Q: The target is coenzyme PQQ synthesis protein D (PqqD) from Aliiruegeria: MNATYATTDGVLESKLGDETVLLDMESGQYFGLDPVGSFVWHGLKDGKAPAEIIARLSEEFTDVPDSARADVVTFLRELAEKKLISPNA

The starting nanobody, numbered sequentially, is: QVQLVESGGGLVQAGGSLRLSCAASGFTLSSYYTAWYRQAPGKEREWVAAISAGDGSTKYADSVKGRFTISRDNAKNTVYLQMNSLKPEDTAVYYCYVRKGFVYWGQGTQVTVSA

Co-folded model of the target and the binder:
């Protein structure tokens, strides 16, 4: 993961406990993010690169699996496919 | 694409049993936390039971302990909820729920328990 990402403008968020609900105003679609997904999303909004977000997972969560890097990469791809993020130039 | 399809709901008399199924496609179910929720008319959706990623540890709401069993068949990529000793208060739409960065919900299956 060599790039940083921008979150798409016009996505509203609401906190529901330790989860996040996103509303894409353009499409009208809702997306729920679990606690790890919420952590990644907010890291991207803060301008953190994926490598830094992954490195901080064990500070925020217990029992982070060995597969965590691959899981975050998969999640980032899904965020991009849903047009919720785009790579910065 | 990720899909969750619930089935197995229906009408049953109190004291009866039903088994709900949640078939997943587009991902490996055993890699992620899976749960059942239910929503009765006029009430908020409530957590019922969960099965953890990996080792398959299970947890239950107090209202269903001893009556309901969550299980997973990894070969069929399916999670089940075996519901025994059903009560009218178990009447609800039952939803499959998966945490995979995004949260995913099925469309729900109706369970109706008559007195």
């Amino acid at each position: 993961m060599n790039a940083t990402y921008a979150t798409t403008d016009g996505v509203l968020e609401s906190k529901l406990g330790d989860e996040t609900v996103l509303l894409d105003m353009e499409s009208g679609q809702y997306f729920g993010l679990d606690p790890v997904g919420s952590f990644v999303w907010h890291g991207l909004k803060d301008g953190k690169a994926p490598a830094e977000i992954i490195a901080r997972l064990s500070e925020e969560f217990t029992d982070v699996p060995d597969s965590a890097r691959a899981d975050v990469v998969t999640f980032l791809r899904e965020l991009a496919e849903k047009k919720l993020i785009s790579p910065n130039a | 694409q990720v899909q969750l399809v619930e089935s197995g709901g229906g009408l049953v008399q109190a004291g009866g049993s039903l088994r709900l199924s949640c078939a997943a496609s587009g991902f490996t179910l055993s890699s992620y936390y899976t749960a059942w929720y239910r929503q009765a008319p006029g009430k908020e959706r409530e957590w019922v039971a969960a099965i953890s990623a990996g080792d398959g540890s299970t947890k239950y709401a107090d209202s269903v302990k001893g009556r309901f069993t969550i299980s997973r068949d990894n070969a069929k990529n399916t999670v089940y909820l075996q519901m025994n000793s059903l009560k009218p208060e178990d009447t609800a739409v039952y939803y499959c729920y998966v945490r995979k960065g995004f949260v995913y919900w099925g469309q729900g299956t109706q369970v109706t328990v008559s007195a």

A: All structures and binding effects here come from a prediction model, not from laboratory measurement.

Q: Is predicted binding diminished by Arg99Ile, in the nanobody's CDR3 loop?

A: Yes, greatly. Arg99 forms a salt bridge with the target's Glu19 and lies against its Asp34 and Pro35. With isoleucine, no reliable complex emerges, perhaps because a hydrophobic side chain suits these acidic surroundings poorly.

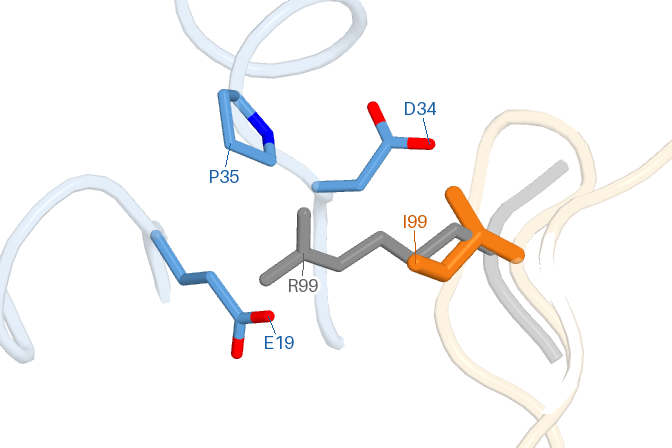
Arg99Ile overlaid on the parent's pose near Glu19, Asp34 and Pro35, with the old side chain gray, the new one orange and target residues blue. Only one of the repeated predictions is pictured each time, with dashes for its possible hydrogen bonds; the text goes by what most predictions agree on, which may be fewer bonds.

Q: Any predicted benefit from Val103Pro?

A: None; it is a severe liability. Val103 makes a backbone hydrogen bond with the target's strand residue Gly32. Proline lacks an amide hydrogen and constrains the backbone, which may explain why this candidate finds no dependable pose.

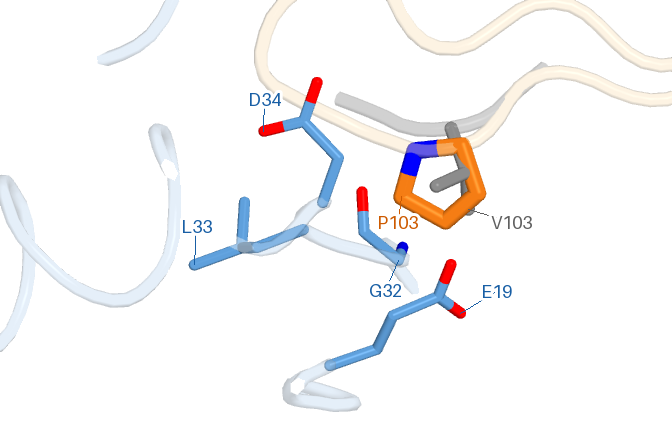
Val103Pro overlaid on the parent's pose beside the target's Gly32, Leu33 and Asp34.

Q: Is the interaction likely to be reinforced by Phe102Val?

A: No, likely badly undermined. Phe102 nestles among the target's Phe31, Leu33, Phe75, Glu78, Leu79, Lys82 and Leu84. Valine is probably too small for this largely hydrophobic pocket, and the docking becomes uncertain.

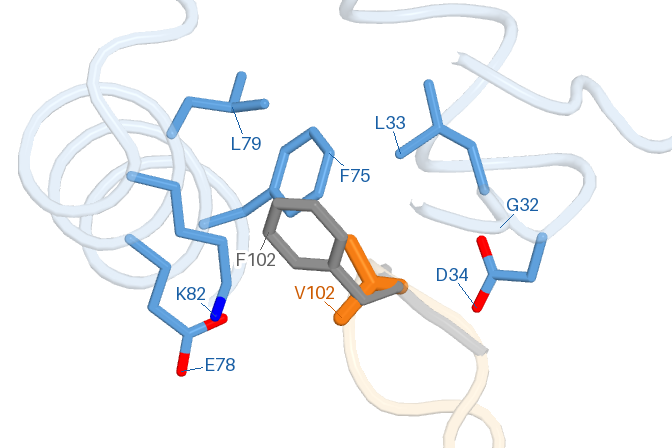
Phe102Val overlaid on the parent's pose near the target's Leu33, Phe75 and Leu79.

Q: Does Phe102Ser diminish modelled binding?

A: Yes, drastically. Serine is small and polar, so it presumably leaves the same pocket unfilled. No convincing complex forms.

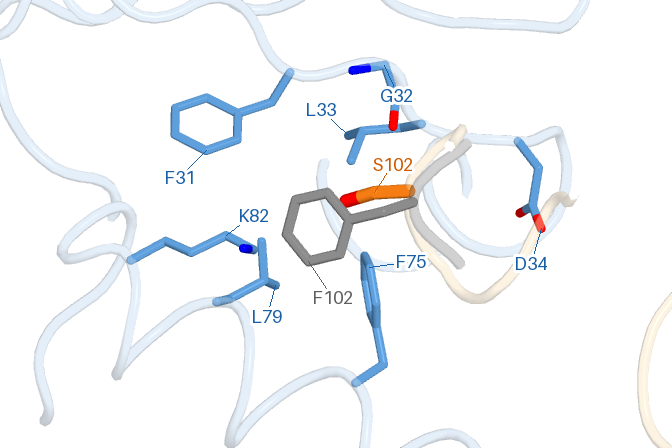
Phe102Ser overlaid on the parent's pose near the target's Phe31, Leu33 and Phe75.

Q: Is any benefit expected from Tyr104Arg?

A: No, a large loss. Tyr104 only grazes the target's Glu78, yet arginine leaves the pose unresolved. The contacts do not explain this.

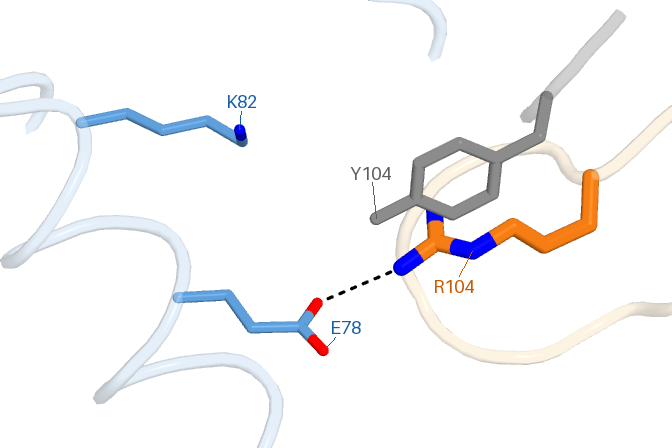
Tyr104Arg with the target's Glu78 and Lys82.

Q: Are Tyr97Arg, Gly101Tyr and Val103Ile together likely to reinforce the interaction?

A: Yes, and this candidate becomes the parent. Arg97 turns a hydrogen bond to the target's Glu19 into a salt bridge. Tyr101 keeps the backbone bonds to the target's Asp34 while covering its helical residues Val36, Gly37, Asp71, Val72 and Phe75. Ile103 retains the Gly32 bond and adds packing against the target's Glu19 and Leu33. The nanobody's Lys100 loses its bonds to Asp34 and Glu78. This comparison cannot divide the credit.

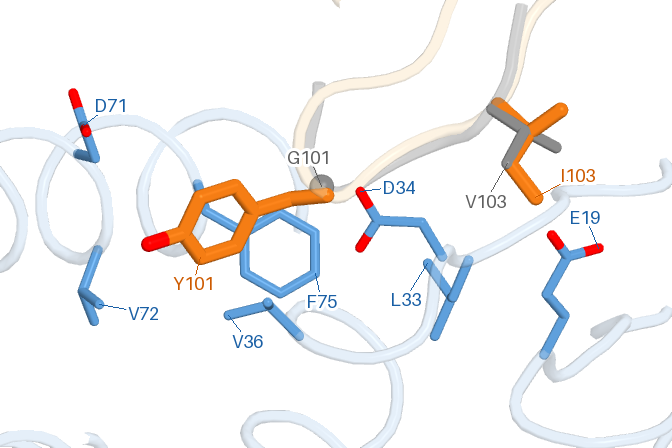
Gly101Tyr and Val103Ile among the target's Glu19, Leu33, Val36 and Phe75.

Q: Is predicted binding diminished in the Tyr101Arg variant?

A: Yes, sharply, with no trustworthy pose. Tyrosine covers a mostly nonpolar patch, where a charge is probably costly to bury despite the target's nearby Asp71.

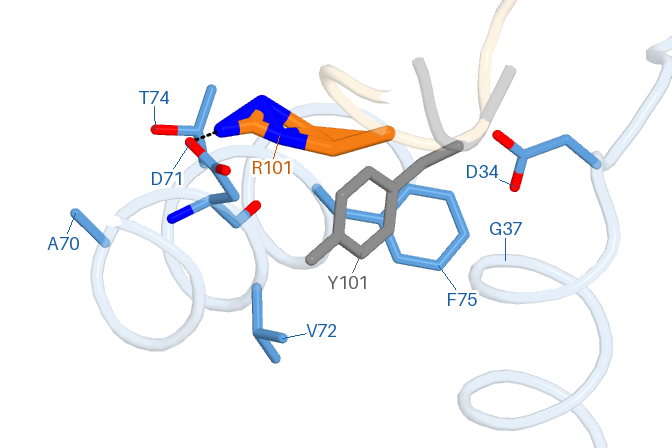
Tyr101Arg near the target's Asp71, Val72 and Phe75.

Q: Any computed benefit from combining Ser57Thr, Tyr101Gly and Ile103Val?

A: None; the combination does great harm and yields no credible complex. Ser57, in CDR2, has no persistent target contact. The two reversions presumably give up the recently added packing, though both residues work in the starting design, so the cause remains unclear.

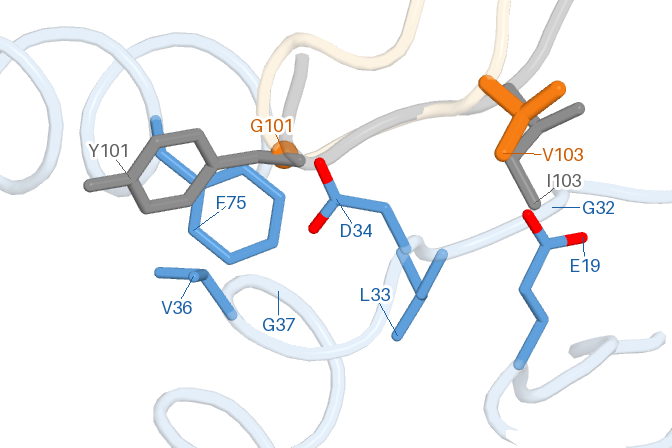
Tyr101Gly and Ile103Val near the target's Gly32, Asp34, Val36 and Phe75.

Q: Is Tyr101Leu likely to strengthen the interaction?

A: Yes, and it is carried forward. Leucine keeps the same backbone bonds and packing partners, perhaps fitting them more comfortably. Elsewhere, the nanobody's CDR1 residue Tyr32 now touches the target's Asp71, and its Arg99 gains a salt bridge to the target's Asp18.

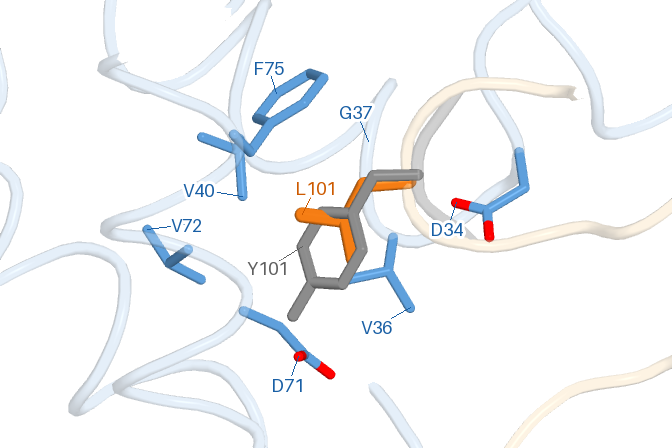
Tyr101Leu against the target's Val36, Gly37, Val72 and Phe75.

Q: Does Arg99Asp diminish predicted binding?

A: No, it enhances it, giving a new parent. The salt bridges to the target's Asp18 and Glu19 disappear, as does the Pro35 contact. Aspartate still rests against Asp34, with like charges close by there and at Glu19. The contacts do not account for the gain, but those bridges appear dispensable here.

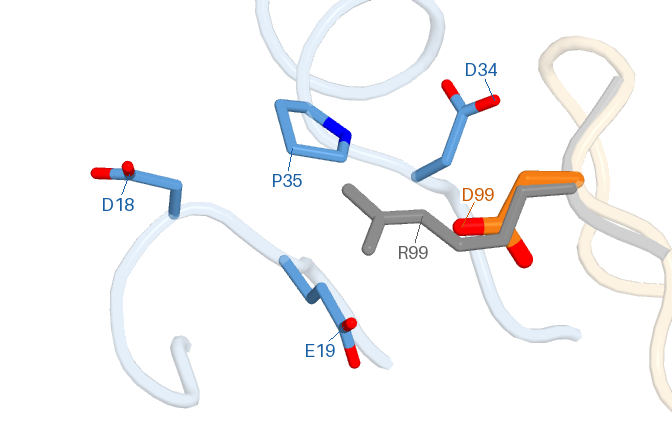
Arg99Asp near the target's Asp18, Glu19, Asp34 and Pro35.

Q: Is there a modelled benefit from Leu101Val?

A: No, it is a liability. Valine preserves the backbone bonds and still touches the target's Val36, Asp71 and Phe75, but loses Gly37 and Val72. It seems too short to cover the patch.

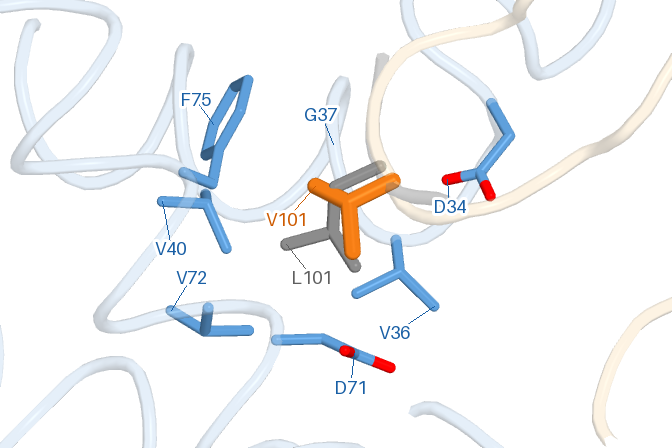
Leu101Val facing the target's Val36, Gly37, Val72 and Phe75.

Q: Is the interaction likely to be reinforced by Leu101Thr?

A: No, likely severely undermined, with no settled pose. Threonine is as short as valine and brings a hydroxyl to the nonpolar surface that leucine covers, probably compounding the problem.

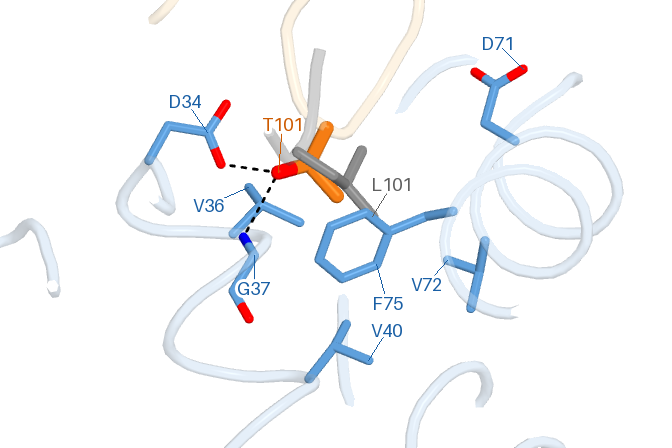
Leu101Thr near the target's Val36, Val72 and Phe75.

Q: Is binding expected to diminish with Lys100Tyr?

A: Yes. Lys100 merely brushes the target's Asp34, Asp71 and Thr74. Tyrosine gains a backbone hydrogen bond to Asp34 and both bonds to and leans on Asp71, but the nanobody's Leu101 loses its own Asp71 contact. The new contacts may come at that neighbour's expense.

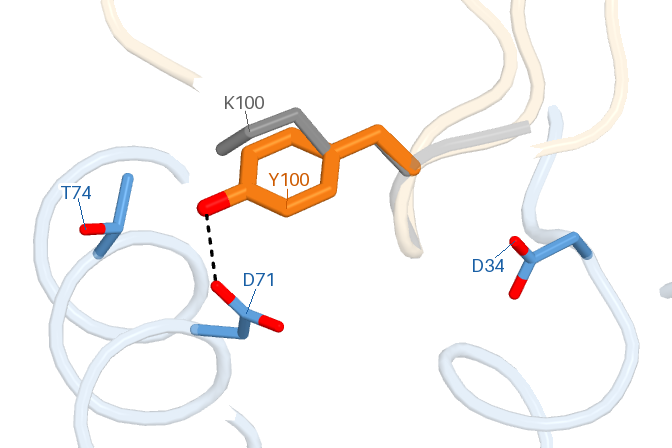
Lys100Tyr with the target's Asp34, Asp71 and Thr74.

Q: Any predicted benefit from Arg97Tyr, Phe102Asp and Ile103His together?

A: None; they are very damaging, and no reliable docking results. They remove the salt bridge to the target's Glu19, put a charge where phenylalanine fills the pocket, and make the side chain beside the target's strand more polar. Any of these could contribute.

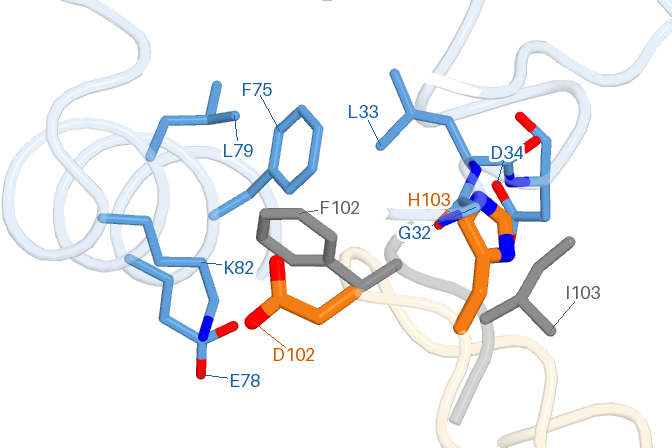
Phe102Asp and Ile103His overlaid on the parent's pose near the target's Gly32, Leu33, Phe75 and Leu79.

Q: Is Leu101Met likely to reinforce the interaction?

A: No, it likely leaves it much as it is, and leucine stays. Methionine reproduces the backbone bonds and packing, consistent with this patch accepting a long, nonpolar side chain.

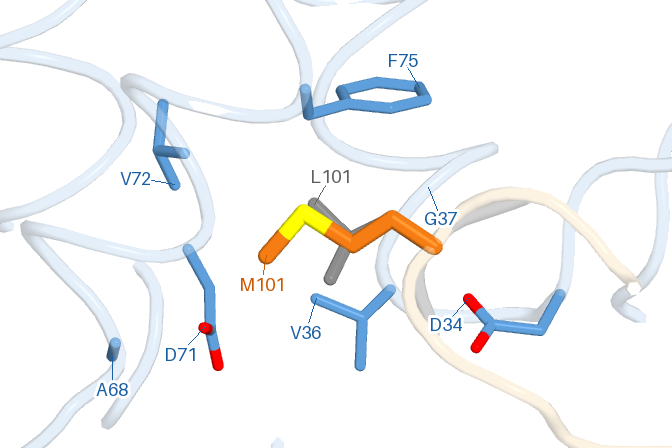
Leu101Met against the target's Val36, Gly37, Val72 and Phe75.

Q: Does Tyr104Phe diminish computed binding?

A: No, it is about the same, and tyrosine stays. In this parent Tyr104 hydrogen-bonds to the target's Glu78, while phenylalanine makes no lasting contact. Given the earlier arginine result, the ring may matter more than the hydroxyl.

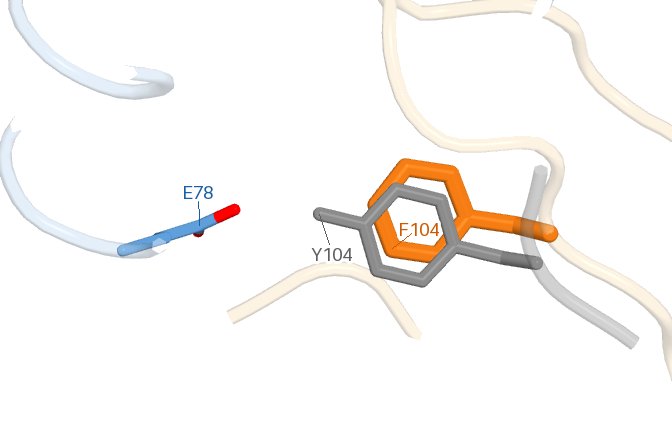
Tyr104Phe beside the target's Glu78.

Q: Is any benefit predicted from Arg97Tyr alone?

A: No, a large penalty. The salt bridge to the target's Glu19 becomes a hydrogen bond, and the nanobody's Leu101 loses contact with the target's Asp71. This suggests that the charge pairing matters in this parent.

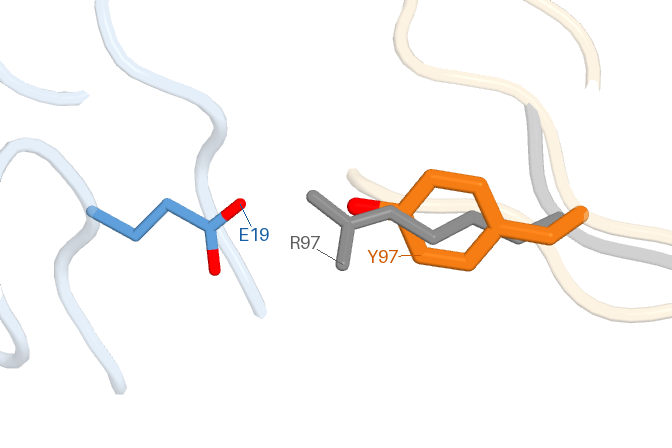
Arg97Tyr beside the target's Glu19.

Q: Which design is best overall?

A: The one carrying Tyr97Arg, Arg99Asp, Gly101Leu and Val103Ile. Its predicted binding is far better than the starting design's, with moderate confidence in the interface. Its sequence is: QVQLVESGGGLVQAGGSLRLSCAASGFTLSSYYTAWYRQAPGKEREWVAAISAGDGSTKYADSVKGRFTISRDNAKNTVYLQMNSLKPEDTAVYYCRVDKLFIYWGQGTQVTVSA

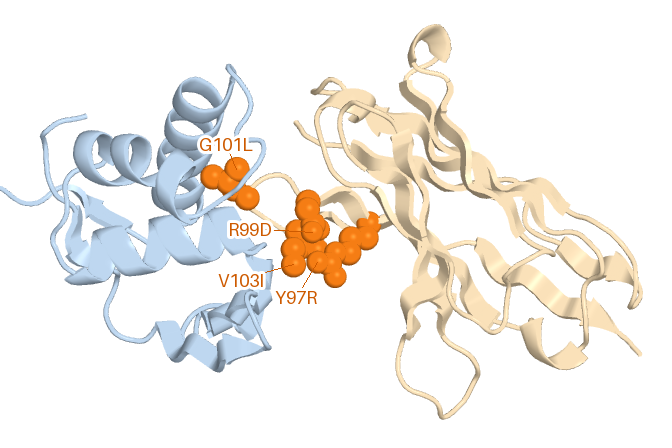
The final complex, with the target pale blue, the nanobody pale orange and side chains that differ from the start as orange spheres.

Q: What does this target want from a binder?

A: The predictions favor a CDR3 that pairs its backbone with the target's Gly32 and Asp34 and covers two nonpolar sites. On the nanobody, they favor phenylalanine at 102 for the pocket around the target's Leu33, Phe75 and Leu79, and leucine or methionine at 101 for the patch around its Val36, Val72 and Phe75. They also favor arginine at 97 opposite the target's Glu19, and an aromatic ring at 104. Isoleucine works at 103, though it is never assessed alone, and aspartate beats arginine at 99 for reasons that remain unclear.

They disfavor small replacements at 102, short branched or charged side chains at 101, proline at 103, isoleucine at 99, tyrosine at 100 and arginine at 104.